The target is a thioesterase from Gammaproteobacteria.

Target sequence: MSLKDAGQIETVIRRNVGSPGQPAFRVLAVGSAHADICLPYDEGMTRLGDTISGPVLMTAADAAMYAAIIAHVPDGEYAVTSHFNIDFLRRPKAADVLARATLLRVGRRTVTCRVELFSQDFDTLVAHVTGAYARMNTATSGTV

Starting minibinder sequence: SEIMLMRLTIKFNFEPDASPEELKEEAKEWARGLIASQKGAKILSAEIDPSGRVVTVKAEYEV

Structure prediction before any mutation:
Amino acid sequence: MSLKDAGQIETVIRRNVGSPGQPAFRVLAVGSAHADICLPYDEGMTRLGDTISGPVLMTAADAAMYAAIIAHVPDGEYAVTSHFNIDFLRRPKAADVLARATLLRVGRRTVTCRVELFSQDFDTLVAHVTGAYARMNTATSGTV
Amino acid sequence: SEIMLMRLTIKFNFEPDASPEELKEEAKEWARGLIASQKGAKILSAEIDPSGRVVTVKAEYEV
Repeated sequence: MSLKDAGQIETVIRRNVGSPGQPAFRVLAVGSAHADICLPYDEGMTRLGDTISGPVLMTAADAAMYAAIIAHVPDGEYAVTSHFNIDFLRRPKAADVLARATLLRVGRRTVTCRVELFSQDFDTLVAHVTGAYARMNTATSGTV
Repeated sequence: SEIMLMRLTIKFNFEPDASPEELKEEAKEWARGLIASQKGAKILSAEIDPSGRVVTVKAEYEV
């Protein structure tokens, strides 16, 4: 499955990614080899000093990579995270978290991505992620 | 085998505004949160580099 609309991808992400009590992810755009998502702000997302917590940023990045993968990679919904490298660049204010995931390489066994995390809008970069997903085919593992 | 284990490496590049032990514990907790939905998920190790800023967490989960 190569290209899907944002609404279809949003449904899959909401079903498979996130924590109890967290606001539902929104898929803002799906473009050539990328996906943009938003995690709307909620008071439960902040920690000391009224900044968005690290776990929230990590979940947003993972959701964004997953969105980009399922939009562009065959059987992408079965891919699983194998590498996640996060750089915290700036304190993220209590605001919506925006994530832009870009597919850097779609290999036979691995998809390599980056995610840019922003606060409030796509201007203030607060974190950067490099990630990799292992491609899987769960349809053949003992379920046929 | 019927169960396959995926190895996951998570690297955190922190600002050094906490002790190395605090950073390691945060990294482990955050990594656990990232893989919480995965079956058989567990943290294998957490190591902090000499700079006191980079924590590498290794984990595994079933696929």

Every structure and binding outcome here is predicted by computation, and none has been measured.

The first mutant is Phe12Met, in the binder's first strand, where the phenylalanine rests against the target's Met58, Ile86 and Phe88. With Phe12Met in place, the target is predicted to be engaged better than by the starting design. Methionine reaches the same residues, so its flexible chain may simply fit this hydrophobic patch more comfortably than a rigid ring. This becomes the baseline.

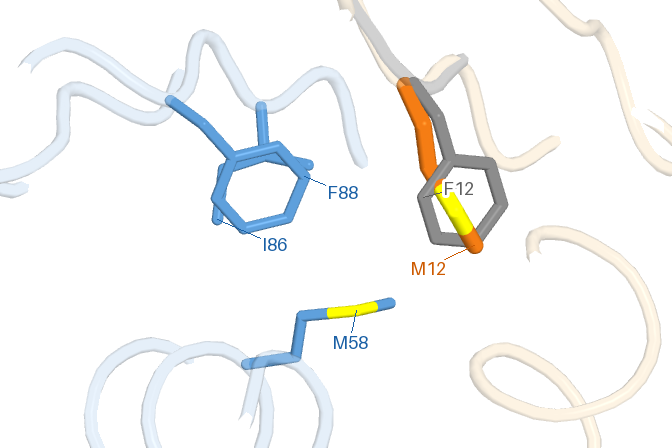
Phe12Met is shown with the old side chain in gray, the new one in orange, and target residues Met58, Ile86 and Phe88 in blue. In every panel, a dashed line is a polar contact in that particular model; the text goes by what most predictions agree on, which may be fewer bonds.

Asn13Val changes the next residue, which hydrogen-bonds to the target's Asn85, Asp87 and Ile86 backbone, and pairs its own backbone with Ile86 and Phe88. The substitution greatly weakens predicted affinity and is dropped. Valine keeps the backbone pairing and still touches target Asp87, but its side chain cannot form hydrogen bonds, which probably explains the loss.

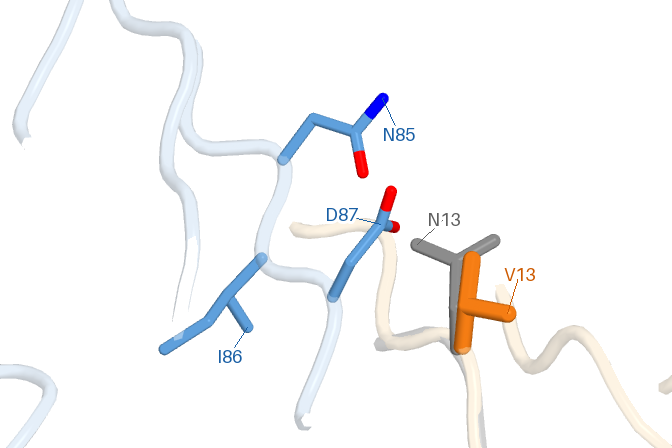
Asn13Val is shown beside target residues Asn85, Ile86 and Asp87.

Leu8Asp and Ile10Val come together in the same strand, where Leu8 lies against the target's Thr81, Ser82 and His83, and Ile10 against its Phe84. Here the pair sharply lowers predicted binding, and the baseline stands. The mutant cannot be placed reliably on the target. Burying a charge and shortening a hydrophobic side chain could both be costly, but their effects are not separated.

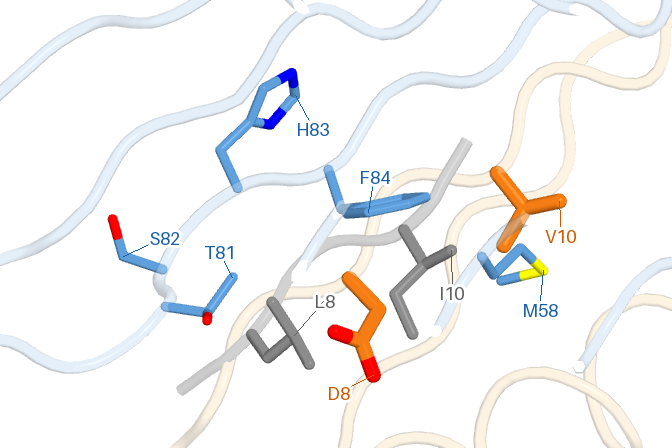
Leu8Asp and Ile10Val are overlaid on the baseline pose, with target residues Met58, Thr81, Ser82, His83 and Phe84.

Leu8Ser replaces that leucine alongside Tyr61Leu in the third strand, where the tyrosine touches target Val80 and hydrogen-bonds to the backbone of target Thr81. I'd call this pair a predicted loser for binding, and neither is kept. Ser8 bonds to the target's Thr81 backbone and touches its Ser82, as binder Met6 now does too, while Leu61 only grazes Thr81. The new contacts seem not to repay the packing lost with two smaller side chains.

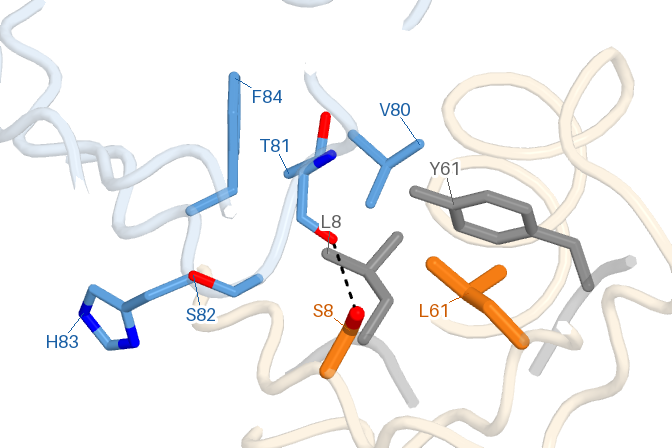
Leu8Ser and Tyr61Leu are shown along target residues Val80 through Phe84.

Met6Ile and Ile10Tyr alter first-strand residues that touch the target's Val80 and Phe84, respectively. Owing to these substitutions, the modelled complex weakens, and the baseline is retained. The binder shifts, putting Ile6 on target Ser82 and Tyr10 on target Met58, Ile86 and Phe88. Binder Asp17 gains a salt bridge to target Arg91, but binder Asn13 loses its side-chain hydrogen bonds, plausibly the greater cost. Either substitution could drive the movement.

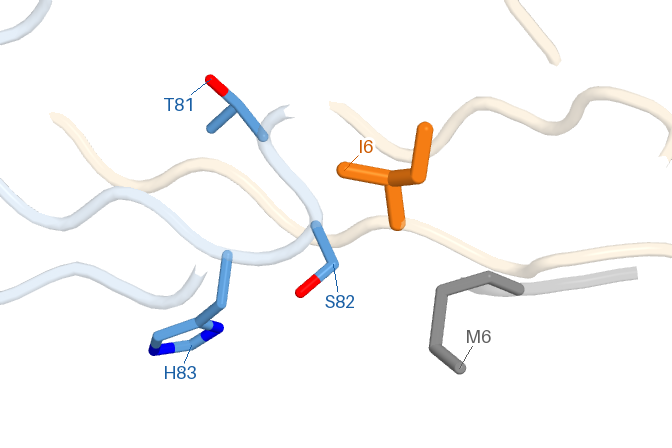
Met6Ile is shown near target Thr81, Ser82 and His83, with the old binder overlaid on the new pose.

Asn13Tyr puts an aromatic ring in place of the amide that bonds to the target's Asn85, Ile86 and Asp87. With Asn13Tyr in place, predicted engagement is far worse than for the baseline, so asparagine stays. No dependable binding arrangement emerges. Tyrosine has a hydroxyl, but probably holds it too far out to reproduce the short amide's bonds.

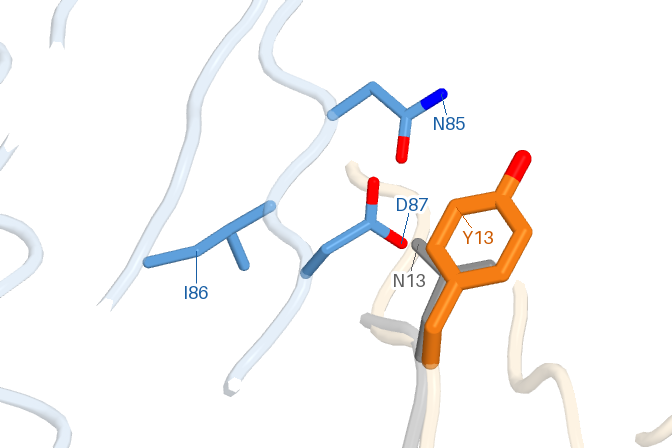
Asn13Tyr is overlaid on the baseline pose beside target Asn85, Ile86 and Asp87.

Phe14Pro falls in the loop after the first strand, where the phenylalanine leans on target Phe88. The substitution weakens predicted affinity and is set aside. Proline makes no lasting contact, and the binder moves: its Arg7 pairs with the backbone of target Ser82 and Phe84, its Met4 replaces Met6 on target Val80, and its Leu8 leaves target Thr81 and Ser82. Proline's constrained backbone may disturb the alignment of the paired strands.

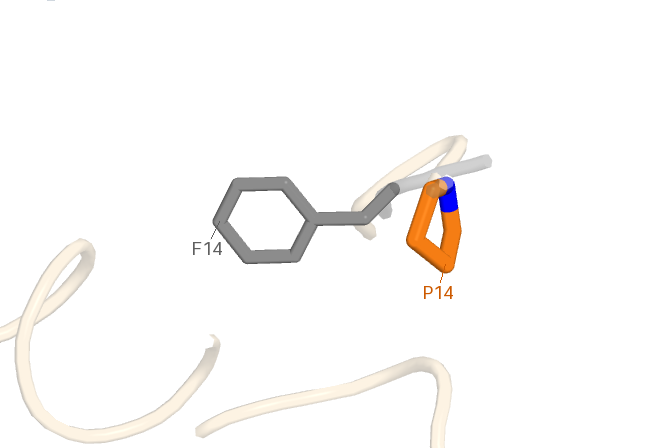
Phe14Pro is shown with the old binder overlaid on the new pose.

Asn13Trp is combined with Val63Leu, changing both the asparagine bonded to target Asn85 and Asp87 and a third-strand valine that touches target Val80. Here the substitutions lower predicted binding by a wide margin, and both are discarded. The prediction gives no trustworthy placement. Losing the asparagine is the likely cause, given the earlier substitutions there, although Leu63 may contribute.

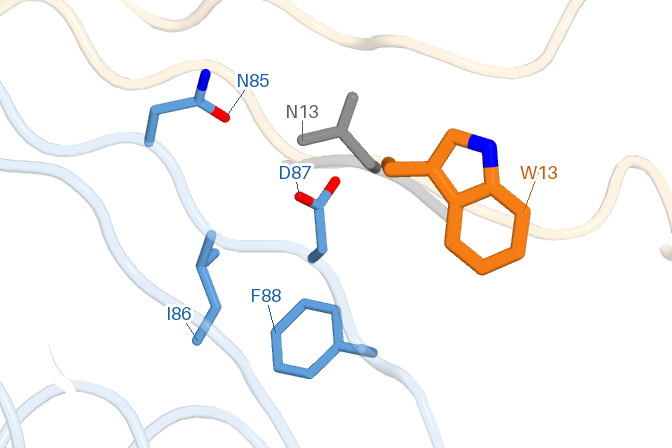
Asn13Trp is overlaid on the baseline pose with target Asn85, Ile86, Asp87 and Phe88.

Phe14Met returns to the loop residue resting on target Phe88. I'd call it neutral for predicted binding, and the baseline keeps phenylalanine. Met14 finds no steady partner, binder Met12 loses target Phe88, and binder Asn13 loses its side-chain bonds to target Asn85 and Ile86. The contacts do not explain why this costs so little. The result does suggest that proline's penalty came from something beyond removal of the ring.

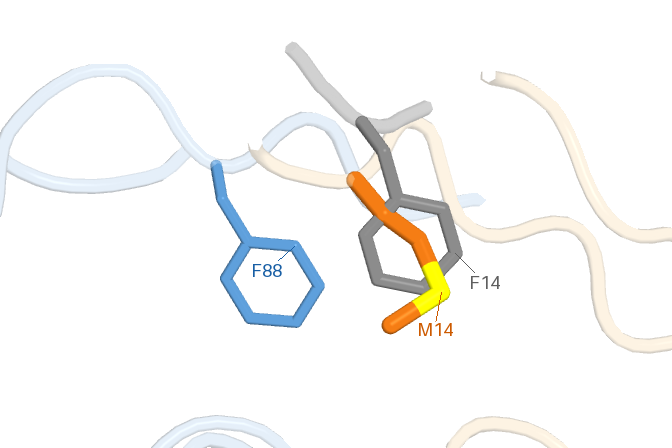
Phe14Met is shown next to target Phe88.

Leu8Ile comes with Gln38Lys. The leucine contacts target Thr81, Ser82 and His83, while the glutamine sits in a binder loop without a regular target partner. Owing to the pair, the modelled complex strengthens, and both enter the baseline. Ile8 keeps target Thr81 and Ser82 but loses His83, and Lys38 makes no persistent contact. A longer-range charge effect is possible, but the contacts leave the gain unexplained.

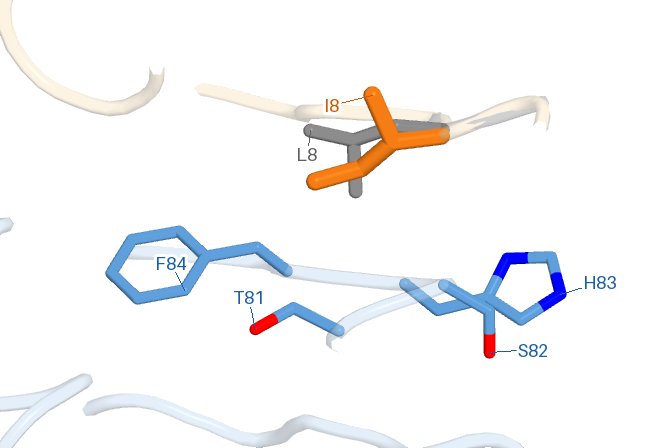
Leu8Ile is shown with target Thr81, Ser82, His83 and Phe84.

Ile8Val and Lys11Asn both lie in the first strand. Ile8 touches target Thr81 and Ser82, while Lys11 lies against target Asn85 and pairs with the backbone of target Phe84 and Ile86. With both in place, the target is predicted to be engaged about as well as by the baseline, which is unchanged. All those contacts persist, perhaps because valine resembles isoleucine and the backbone bonds do not require lysine.

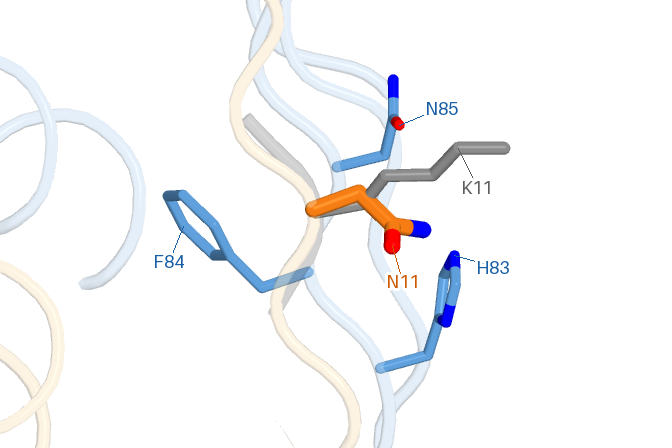
Lys11Asn is shown with target His83, Phe84 and Asn85.

Ile8Leu restores leucine at the position touching target Thr81 and Ser82, and Ile35Leu changes a residue in the binder's helix that has no stable target contact. The pair improves predicted affinity and becomes the baseline. Leu8 regains target His83, and Leu35 still has no steady partner. Binder Lys38 now forms a salt bridge with target Asp62, while binder Trp30 loses target Met58. Leu35 might adjust the helix so that the lysine can reach, but its effect is not isolated.

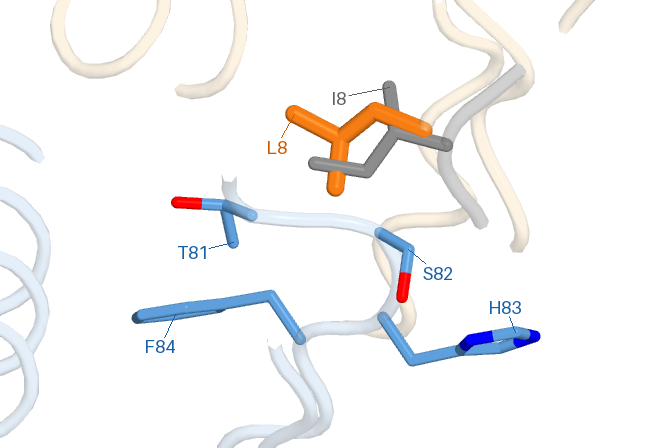
Ile8Leu is shown beside target Thr81, Ser82, His83 and Phe84.

Met6Gln and Lys11Leu replace a methionine touching target Val80 and Ala134 and the lysine lying over target Asn85. Here the substitutions raise predicted binding, and both are carried forward. Gln6 retains only target Val80, and Leu11 preserves the lysine's contacts. Binder Asn13 and Phe14 both lose their hold on target Phe88, so the contacts offer no clear reason for the gain. Leucine may steady the strand while glutamine suits a partly exposed site, but neither can be credited alone.

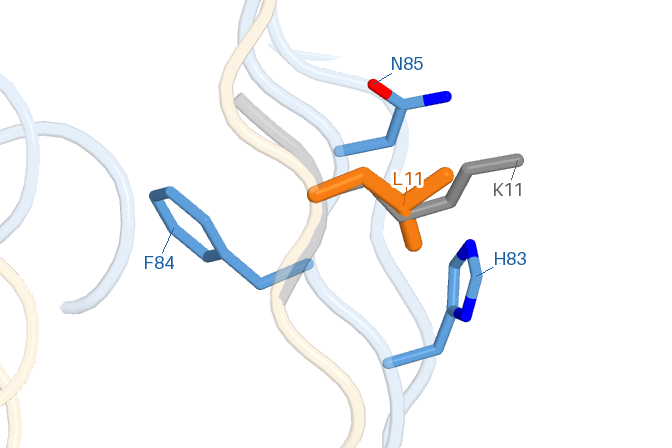
Lys11Leu is shown beside target His83, Phe84 and Asn85.

Gly33Tyr adds a large side chain to the binder's helix, where glycine only brushes target Pro55 and Thr59. I'd call it neutral for predicted binding, so glycine stays. Tyrosine lies against the target's Ser19, Pro55, Val56 and Thr59, and forms hydrogen bonds with its Ser19 and Gln22. Binder Trp30 regains target Met58, but binder Met12 loses target Phe88 and binder Lys38 loses a hydrogen bond to target Thr81. The gains and losses may cancel.

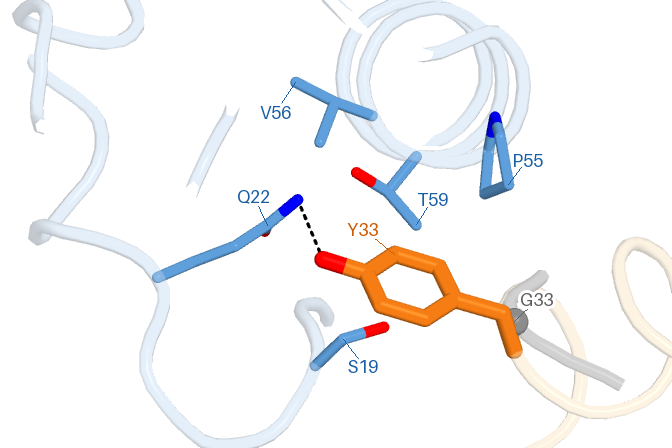
Gly33Tyr is shown among target Ser19, Gln22, Pro55, Val56 and Thr59.

Arg7Asn changes a first-strand residue in only glancing contact with target Thr81 and Ser82. After this substitution, the modelled complex holds about as before, and the baseline keeps arginine. Asparagine skims the same residues, suggesting that this side chain contributes little to the interface.

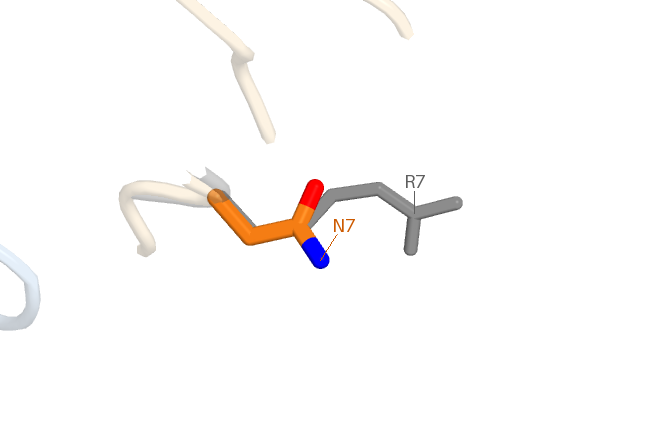
Arg7Asn is shown in close-up on the binder.

Asn13Val is now paired with Tyr61Trp. The asparagine bonds to target Asn85, Ile86 and Asp87, and the tyrosine touches target Val80 and bonds to the target's Thr81 backbone. With these in place, predicted engagement is far worse than for the baseline, and neither is adopted. Val13 keeps only its backbone pairing with target Ile86 and its contact with Asp87. Trp61 covers target Val80 and Thr81 without the hydrogen bond, and binder Lys38 also loses its bond to that threonine. Valine alone was very costly earlier, so it probably accounts for much of this loss.

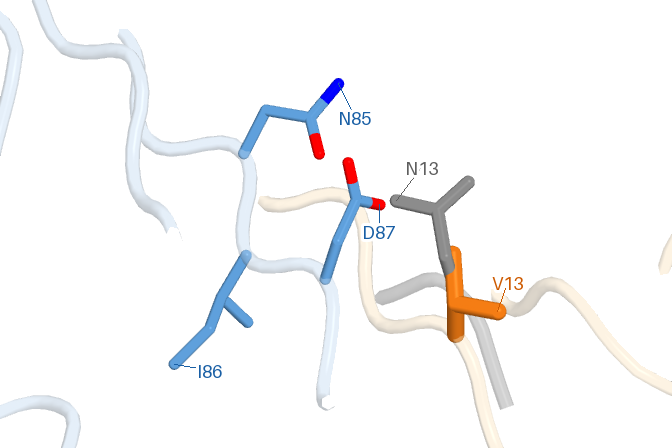
Asn13Val is shown with target Asn85, Ile86 and Asp87.

Leu11Asn and Lys38Gln replace the leucine over target Asn85 and the lysine that links to target Asp62 and Thr81. The pair greatly weakens predicted affinity, and the baseline stands. Asn11 keeps the leucine's contacts, whereas Gln38 loses both the salt bridge and the hydrogen bond. That points toward the lysine, especially as Asn11 was tolerated earlier, though giving up Leu11 may also matter.

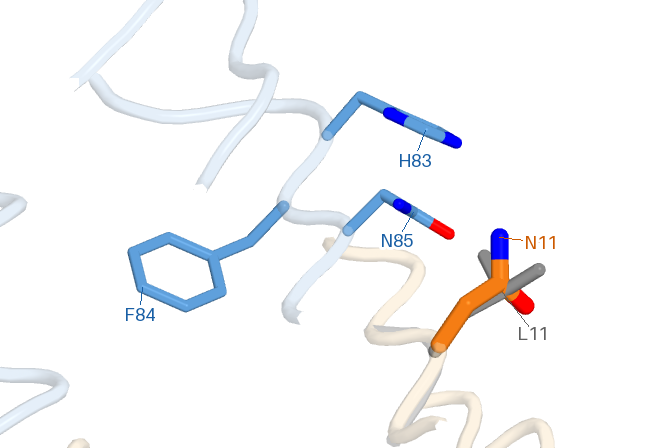
Leu11Asn is shown near target His83, Phe84 and Asn85.

The best design overall is the baseline carrying Met6Gln, Lys11Leu, Phe12Met, Ile35Leu and Gln38Lys. It is predicted to bind far better than the starting design, and its interface is modelled with confidence.

Final sequence: SEIMLQRLTILMNFEPDASPEELKEEAKEWARGLLASKKGAKILSAEIDPSGRVVTVKAEYEV

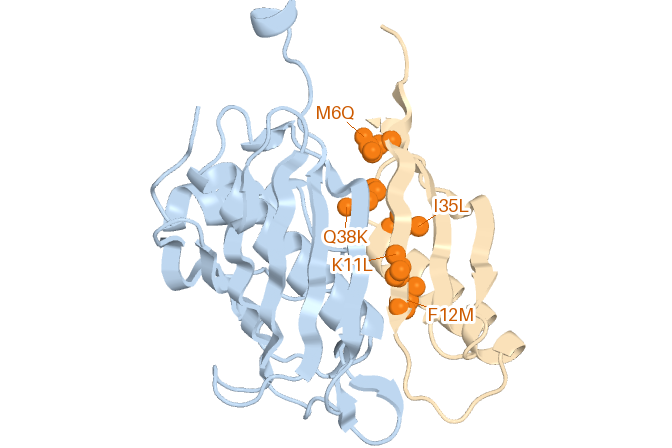
The whole final complex is shown with the target in pale blue, the binder in pale orange, and side chains that differ from the start as orange spheres.

The predictions favor a binder strand that pairs with the target's Ser82, Phe84 and Ile86 through the backbone of binder positions 9, 11 and 13. The clearest side-chain preference is for binder Asn13, whose small amide bonds to target Asn85, Ile86 and Asp87; every mutant replacing it fares far worse. Along that strand, the favored packing is hydrophobic, with Leu8 against target Thr81 through His83, Ile10 on target Phe84, and flexible Met12 on target Met58, Ile86 and Phe88.

Around the strand, the best model places binder Tyr61 and Val63 on target Val80, with the tyrosine also bonding to target Thr81, and sets the positive charge of binder Lys38 by target Asp62. Support for the binder's Lys38, Gln6, Leu11 and Leu35 comes only from paired substitutions. The binder's helix supplies packing through Trp30 and Leu34 and a salt bridge from Glu26 to target Arg47, though these positions are untested.

The predictions argue against valine or large aromatics at binder position 13 and proline at 14. Less directly, they disfavor a charged or small polar residue at 8 and tyrosine at 10. Extra contact is not enough in itself, as tyrosine at binder position 33 touches more of the target with no predicted gain.